Substitutions in a nanobody designed against an Enterococcus PTS EIIB domain

The target was a PTS EIIB type-3 domain-containing protein from Enterococcus, or possibly just one domain of it. Every structure here was modelled, and every effect on binding came from a computed assessment of the interface, not from an experiment.

Target sequence: MKKTILLVCTTGLTTNILVAKMQKLIFANDLPLELIAVPATELEREFAQYHADALLLSPQVRYLRPVVEKLVQDQQIPYEVINMAAYGMMDEVRILNSACTLLE

Starting nanobody: QVQLQESGGGLVQPGGSLRLSCAASGRTSSDAFFSWFRQAPGKEREFVAVALPGGGGTFYADSVQGRFTVSRDDAKNTVYLQMNSLKPEDTAVYYCAIYDPSRSGSSALYWGQGTQVTVSS

In silico complex, binder last:
């Protein structure tokens, strides 16, 4: 069964490239993962719509941590803020490693 | 060019254990993913496990979680799959694969020739 990762982000070139790189890794390695990019303004609506197994927050949306904590507390869904250096370098390998660590 | 050779397959009774090895010849980057896949007769090839680069974690298919352990020895350019508590449904040809994101195009993914694992009483 696939695990679902929500990546909460702003829109922009860096974010779009990072998401595409991560999705390429998932596809190339046939990982049973689904990565869904969620704009910060849509977080609560999209969270209600998907069954997330983990959330990643881009550094630009770390201010949403209190909102995320309320959303996930009943189901104890893990989340973290993406490392700023990894995000800035678009280090898809490091960021995917972090997501996989959250999932177990 | 990277060439992969699996070894360690064989016949084992249910509940038994096997350890697969896959040695890579040629250069791989520090960002390479080492994975195991398997294909049972009449079925499509399926993901089993991946050892993430850079001391990252591991990830497993649900069907093998808790029974299989993937590991890598970067000094030997080798990936291992320790298979415990084997079941008849684990019977398949096991393939190792390397995906190197530092390479481009179709040259980024390499497959081994496969090793047979048969779990039968």

Residues are numbered sequentially along each chain, not by an antibody scheme.

The starting nanobody lay across two helical stretches of the target and an adjoining loop. From CDR3, Tyr99 rested on the target's Leu25, Ala28 and Asn29, and Pro101 on Leu25. Phe33 in CDR1 bridged the helices, reaching Leu25, Asn29, Val93 and Leu96. In CDR2, Leu52 and Pro53 met the helix bearing Val93, Asn97 and Cys100, while Val50 and Phe59 faced the loop around Leu31 and Pro32. Framework residues Phe37 and Phe47 also lined that loop, and Asp62 hydrogen-bonded to the backbone of the target's Met1.

Each variant was made from the best design so far, called the parent, and compared with it. All substitutions were in the nanobody.

1. Leu52Val and Pro53Ala were made together in CDR2. Leu52 had lain against the target's Asn97 and Cys100, while Pro53 touched Val93 and hydrogen-bonded through its backbone to Asn97. In the model, the pair seemed to hurt binding, and the parent was kept. The variant could not be placed confidently on the target. Valine has a shorter reach than leucine, and alanine lacks proline's restraint on the backbone, so either could have loosened the fit.

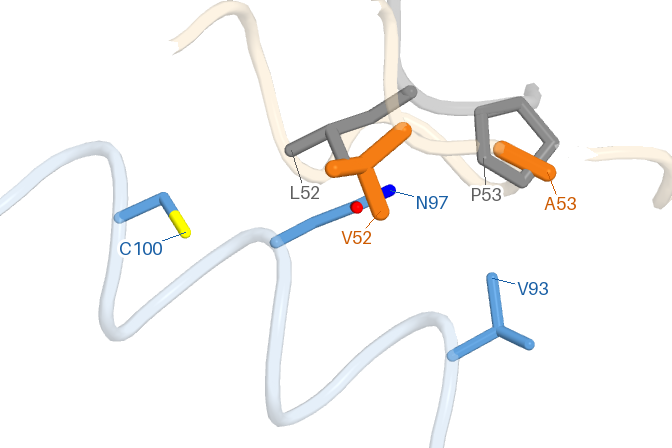
Leu52Val and Pro53Ala laid onto the parent's pose near target Val93, Asn97 and Cys100, with old side chains gray, new ones orange and target residues blue. Dashes in these pictures mark polar contacts in a single prediction; the text follows the consensus of the predictions, so the two can differ.

2. Tyr99Trp enlarged the CDR3 ring that covered the target's Leu25, Ala28 and Asn29. The substitution reduced predicted affinity and was dropped. No reliable pose emerged, but the broader indole may have fitted poorly against this stretch of helix.

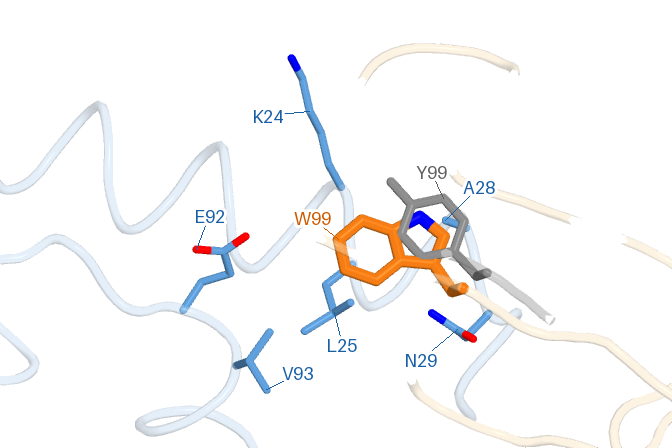
Tyr99Trp beside target Leu25, Ala28 and Asn29.

3. Tyr99Phe removed only the hydroxyl from the same ring over Leu25, Ala28 and Asn29. Following this change, the nanobody was predicted to bind more weakly, so tyrosine stayed. The variant's placement was uncertain. Tyr99 had shown no hydrogen bond to the target, so its contacts did not explain why the hydroxyl should matter.

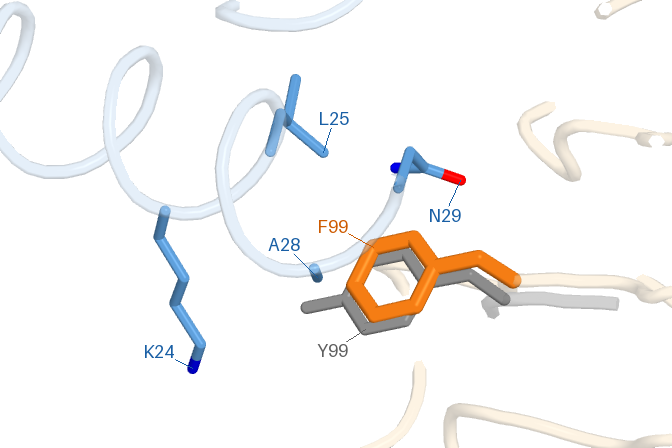
Tyr99Phe with target Lys24, Leu25, Ala28 and Asn29.

4. Ser35Ala in CDR1 was combined with Pro101Tyr in CDR3. Ser35 had only grazed the target's Asn29, whereas Pro101 sat against Leu25. Computed affinity went down, and neither substitution was kept. The model settled on no clear pose. Exchanging a compact proline for a large ring could have crowded the helix or reshaped CDR3, although a cost from Ser35Ala could not be excluded.

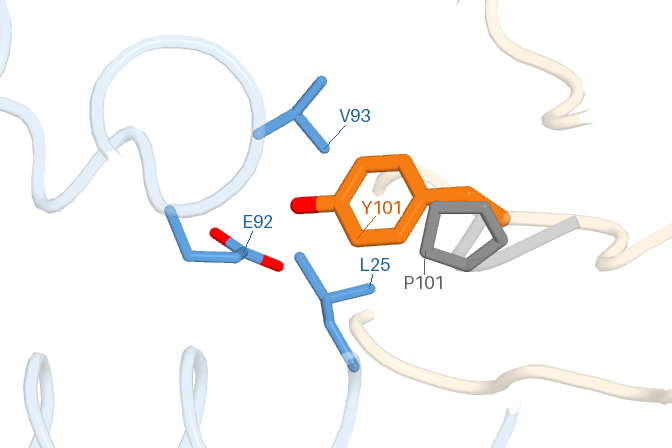
Pro101Tyr laid onto the parent's pose near target Leu25, Glu92 and Val93.

5. Phe33Val and Phe59Ala replaced two aromatic rings with smaller side chains. Phe33 had spanned the target's Leu25, Asn29, Val93 and Leu96, and Phe59 had touched Pro32, Leu33 and Leu103. Together they appeared to harm predicted binding, and the parent stood. No dependable pose was found. Lost hydrophobic surface was a likely cause, but the share of each position was unknown.

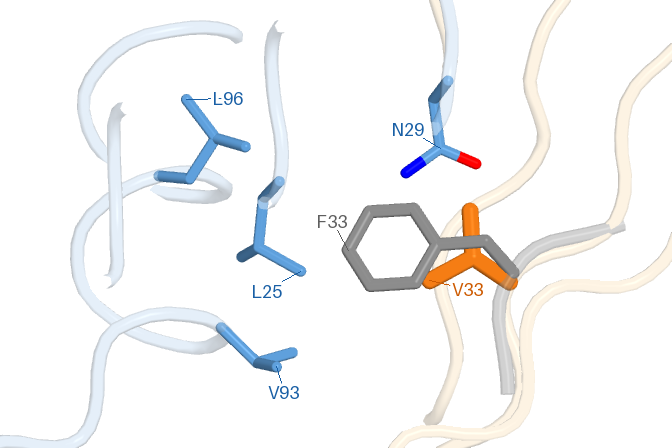
Phe33Val laid onto the parent's pose among target Leu25, Asn29, Val93 and Leu96.

6. Phe59Tyr added a hydroxyl to the CDR2 ring beside the target's Pro32, Leu33 and Leu103. The substitution lowered modelled affinity and was set aside. The binding geometry was left unresolved. A hydroxyl among nonpolar neighbours can give up water without finding a new partner, which may have happened here.

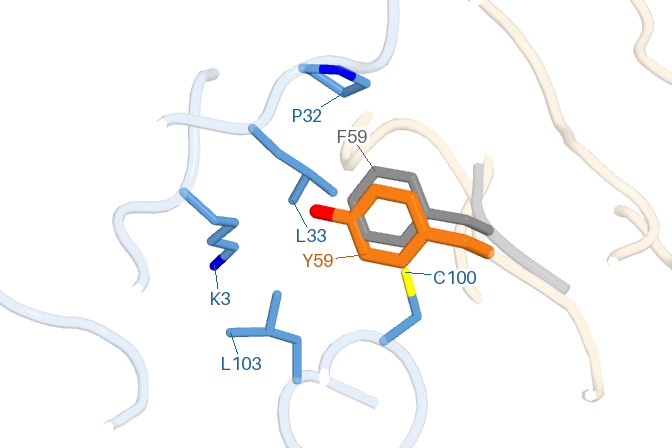
Phe59Tyr near target Pro32, Leu33, Cys100 and Leu103.

7. Pro53Ser changed the CDR2 residue that touched the target's Val93 and made a backbone hydrogen bond to Asn97. With serine there, the nanobody was expected to bind less strongly, and proline was retained. There was no trustworthy pose to inspect. Proline plausibly held the backbone ready for Asn97 while offering Val93 a nonpolar surface, and alanine in variant 1 would also have lacked that rigidity.

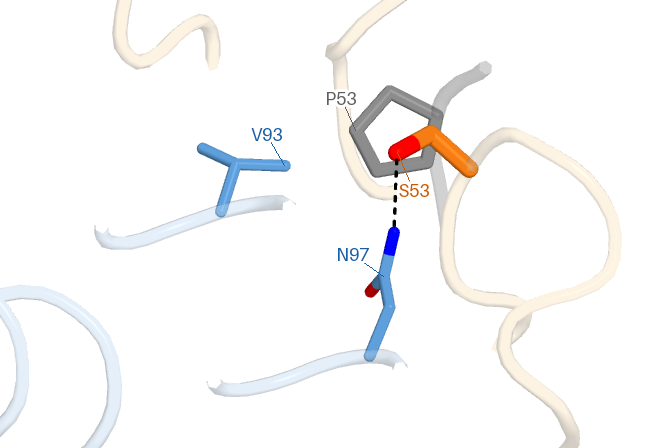
Pro53Ser next to target Val93 and Asn97.

8. Leu109Tyr altered a CDR3 residue that only brushed the target's Ala28. Predicted affinity went up, and this variant became the parent. Tyr109 still made just a glancing contact with Ala28. Elsewhere, Phe59 gained the target's Leu31, while Phe33 lost Val93, Phe37 lost Asp30 and Phe47 lost Leu31. These contacts did not account for the improvement, which may have come indirectly from the way CDR3 sat.

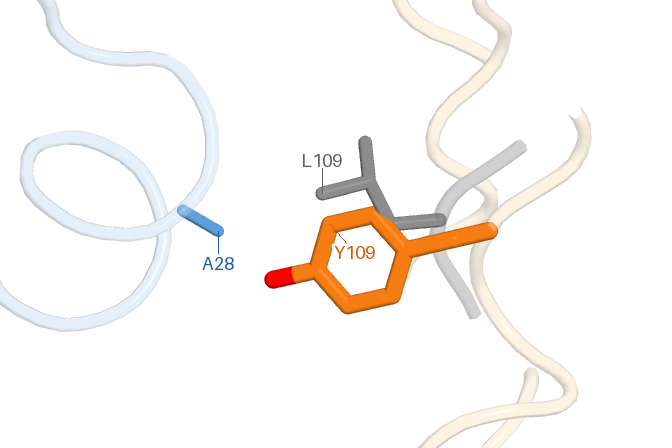
Leu109Tyr beside target Ala28.

9. Leu52Ser and Tyr109Asp were introduced into the new parent, where Leu52 rested on the target's Cys100 and Tyr109 skimmed Ala28. The combination seemed to hurt computed binding badly and was discarded. The complex could not be modelled with confidence. Both substitutions put small polar groups opposite nonpolar target side chains, and either might have been responsible.

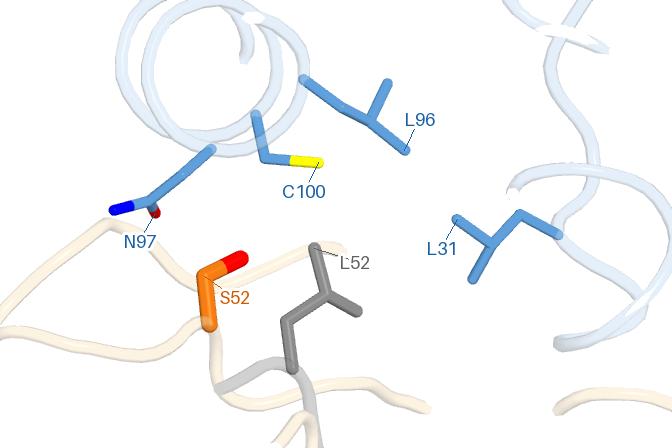
Leu52Ser near target Leu31, Leu96, Asn97 and Cys100.

10. Phe33Trp was paired with Tyr99Phe. In this parent, Phe33 contacted the target's Leu25 and Asn29, and Tyr99 contacted Ala28 and Asn29. The substitutions greatly reduced predicted affinity, and neither was carried forward. No convincing pose resulted. Tyr99Phe had already been unfavorable in the starting design, so this variant could not reveal what the tryptophan did.

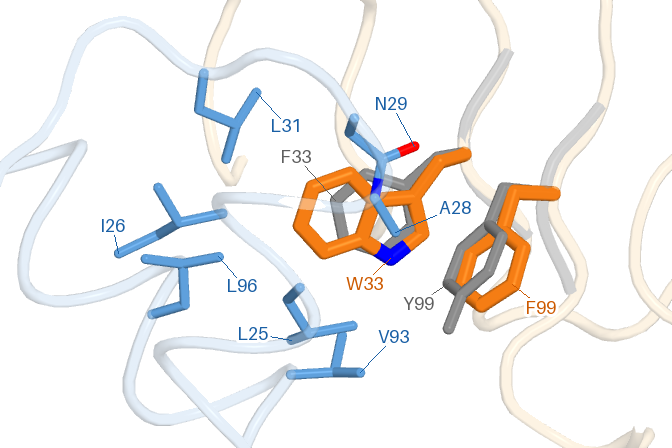
Phe33Trp and Tyr99Phe laid onto the parent's pose near target Leu25, Ala28, Asn29, Val93 and Leu96.

11. Pro101Phe placed an aromatic ring where CDR3 met the target's Leu25. After this substitution, the nanobody was predicted to bind much more weakly, and the parent remained. Its position on the target was uncertain. Together with variant 4, this suggested that a large ring could not stand in for proline, whether because of crowding or a change in loop shape.

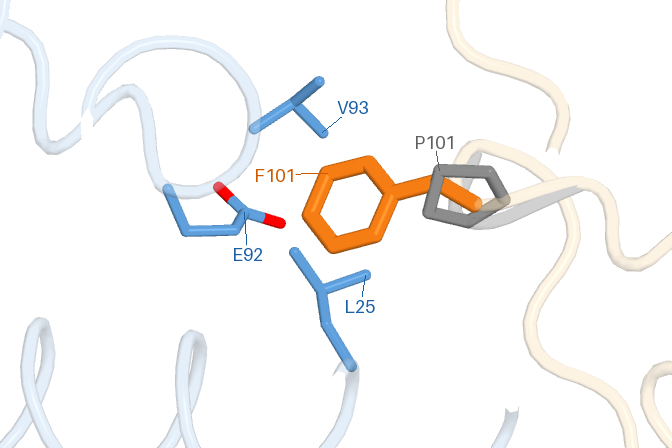
Pro101Phe laid onto the parent's pose near target Leu25, Glu92 and Val93.

12. Phe33Trp was made alone, enlarging the CDR1 ring against the target's Leu25 and Asn29. Computed affinity fell sharply, and phenylalanine was kept. Again no pose was reliable. Tryptophan was thus unfavorable even without Tyr99Phe, probably because the space between the helices did not accommodate a larger ring.

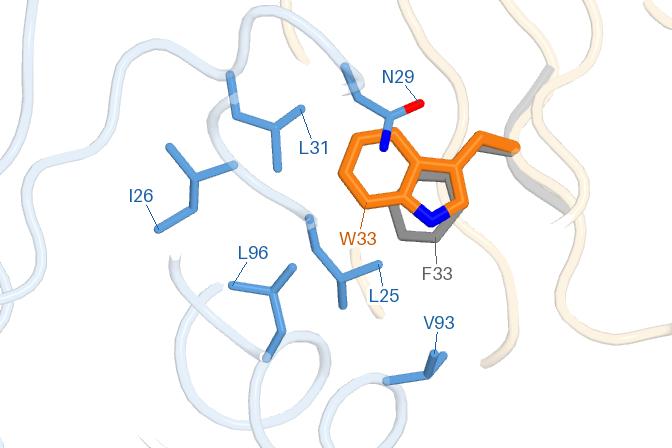
Phe33Trp laid onto the parent's pose among target Leu25, Asn29, Val93 and Leu96.

13. Phe59Ala, also made alone, removed the ring that now touched the target's Leu31, Pro32, Leu33 and Cys100. It appeared to damage predicted binding severely and was rejected. The model gave no firm placement. A methyl group was presumably too little to cover this hydrophobic patch.

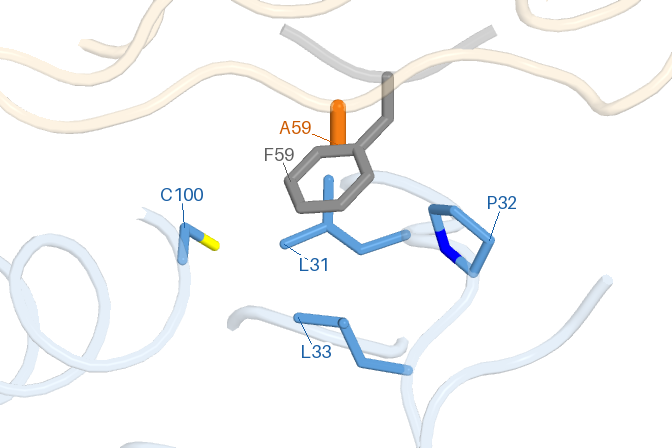
Phe59Ala facing target Leu31, Pro32, Leu33 and Cys100.

14. Gly57Ala and Phe59Val were combined in CDR2. Gly57 had scarcely reached the target's Glu104, while Phe59 lay on Leu31, Pro32, Leu33 and Cys100. The substitutions greatly enhanced predicted affinity, and the variant became the parent, with Tyr109 retained. Ala57 rested on Cys100 and formed a backbone hydrogen bond to Asn97, and Val59 kept contact with Pro32 and Cys100. Phe33 regained Val93, Phe37 regained Asp30 and Phe47 regained Leu31. Valine may have let CDR2 settle closer while keeping hydrophobic cover that alanine could not supply, and Ala57 may have steadied the loop. Neither was tested alone, so the gain belonged to the pair.

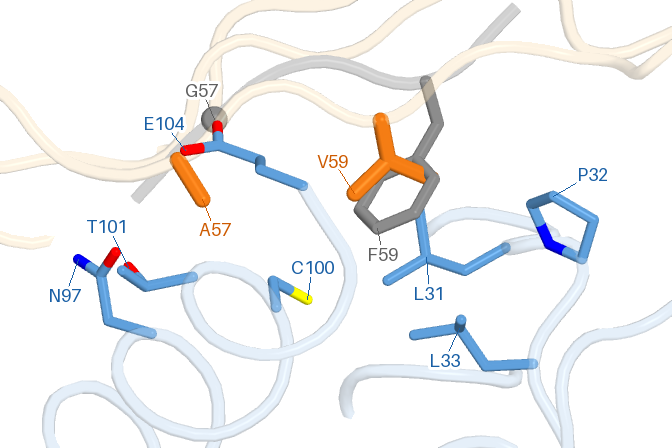
Phe59Val and Gly57Ala with target Pro32, Asn97, Cys100 and Glu104.

15. Tyr99Thr put a short polar side chain in place of the CDR3 ring covering the target's Leu25, Ala28 and Asn29. Following the substitution, modelled binding was far weaker, and the parent was kept. Thr99 touched Asn29 and hydrogen-bonded to it but no longer reached Leu25 or Ala28, and the nanobody's Leu52 lost Cys100. The new bond apparently did not repay the lost packing. Since tryptophan and phenylalanine had also fared worse, tyrosine's particular size and polarity seemed to matter.

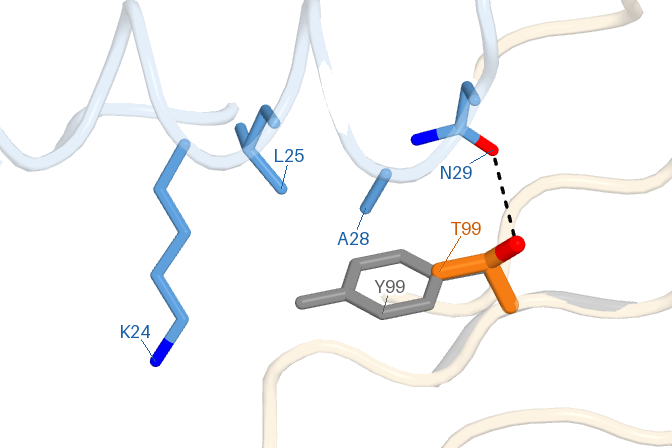
Tyr99Thr beside target Leu25, Ala28 and Asn29.

16. Asp31Ile replaced a charged CDR1 residue, which lay against the target's Val93, with a hydrophobic one. Predicted affinity stayed about level, and the parent was retained. Ile31 made no consistent contact with the target, and Leu52 lost its contact with Cys100. Isoleucine would seem a natural partner for valine, but it probably offered nothing without settling against it.

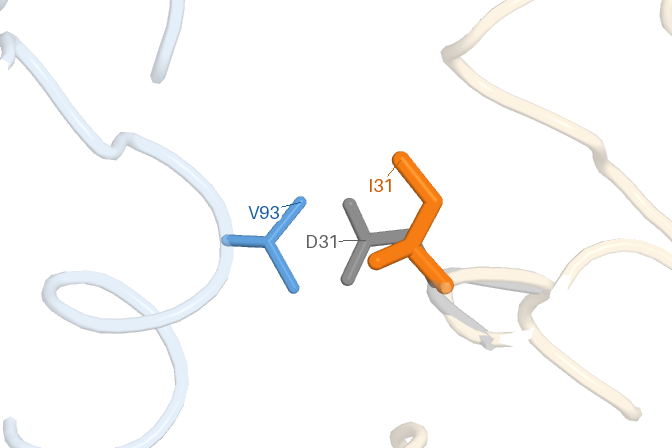
Asp31Ile near target Val93.

The best design overall was variant 14, which carried Gly57Ala, Phe59Val and Leu109Tyr. It was predicted to bind far better than the starting nanobody, and its interface was modelled with confidence. In that model, the backbone of Thr58 also hydrogen-bonded to the target's Glu104, and Tyr109 rested on Ala28.

Final nanobody: QVQLQESGGGLVQPGGSLRLSCAASGRTSSDAFFSWFRQAPGKEREFVAVALPGGGATVYADSVQGRFTVSRDDAKNTVYLQMNSLKPEDTAVYYCAIYDPSRSGSSAYYWGQGTQVTVSS

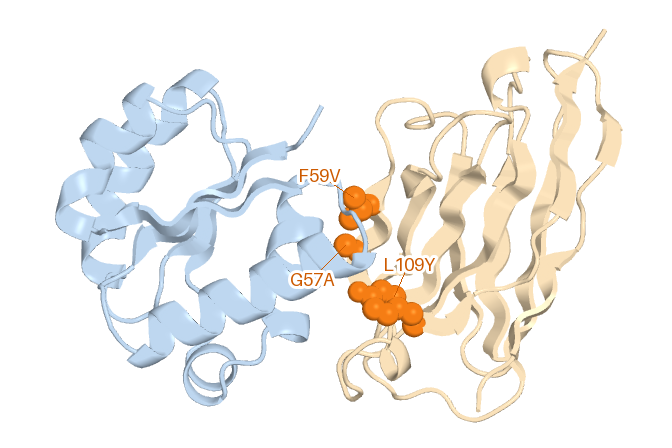
The whole final complex, with the target pale blue, the nanobody pale orange and side chains that differ from the start as orange spheres.

For this target, the predictions favored closely fitted, mostly nonpolar side chains supported by backbone hydrogen bonds. Over the target's Leu25, Ala28 and Asn29, they favored tyrosine at nanobody positions 99 and 109 and proline at 101, with phenylalanine at 33 bridging to Val93 and Leu96. Along Asn97 and Cys100, they favored keeping Leu52 and the rigid Pro53, and pairing a small alanine at 57 with a branched valine at 59. Phe37, Phe47 and Val50 covered the target's loop and Asp62 held Met1, though none of these was varied. The predictions argued against tryptophan at 33 or 99, aromatic rings at 101, serine at 53, and either alanine or tyrosine at 59. They also disfavored removing Tyr99's hydroxyl or trading its ring for a hydrogen bond, and showed no benefit from isoleucine at 31.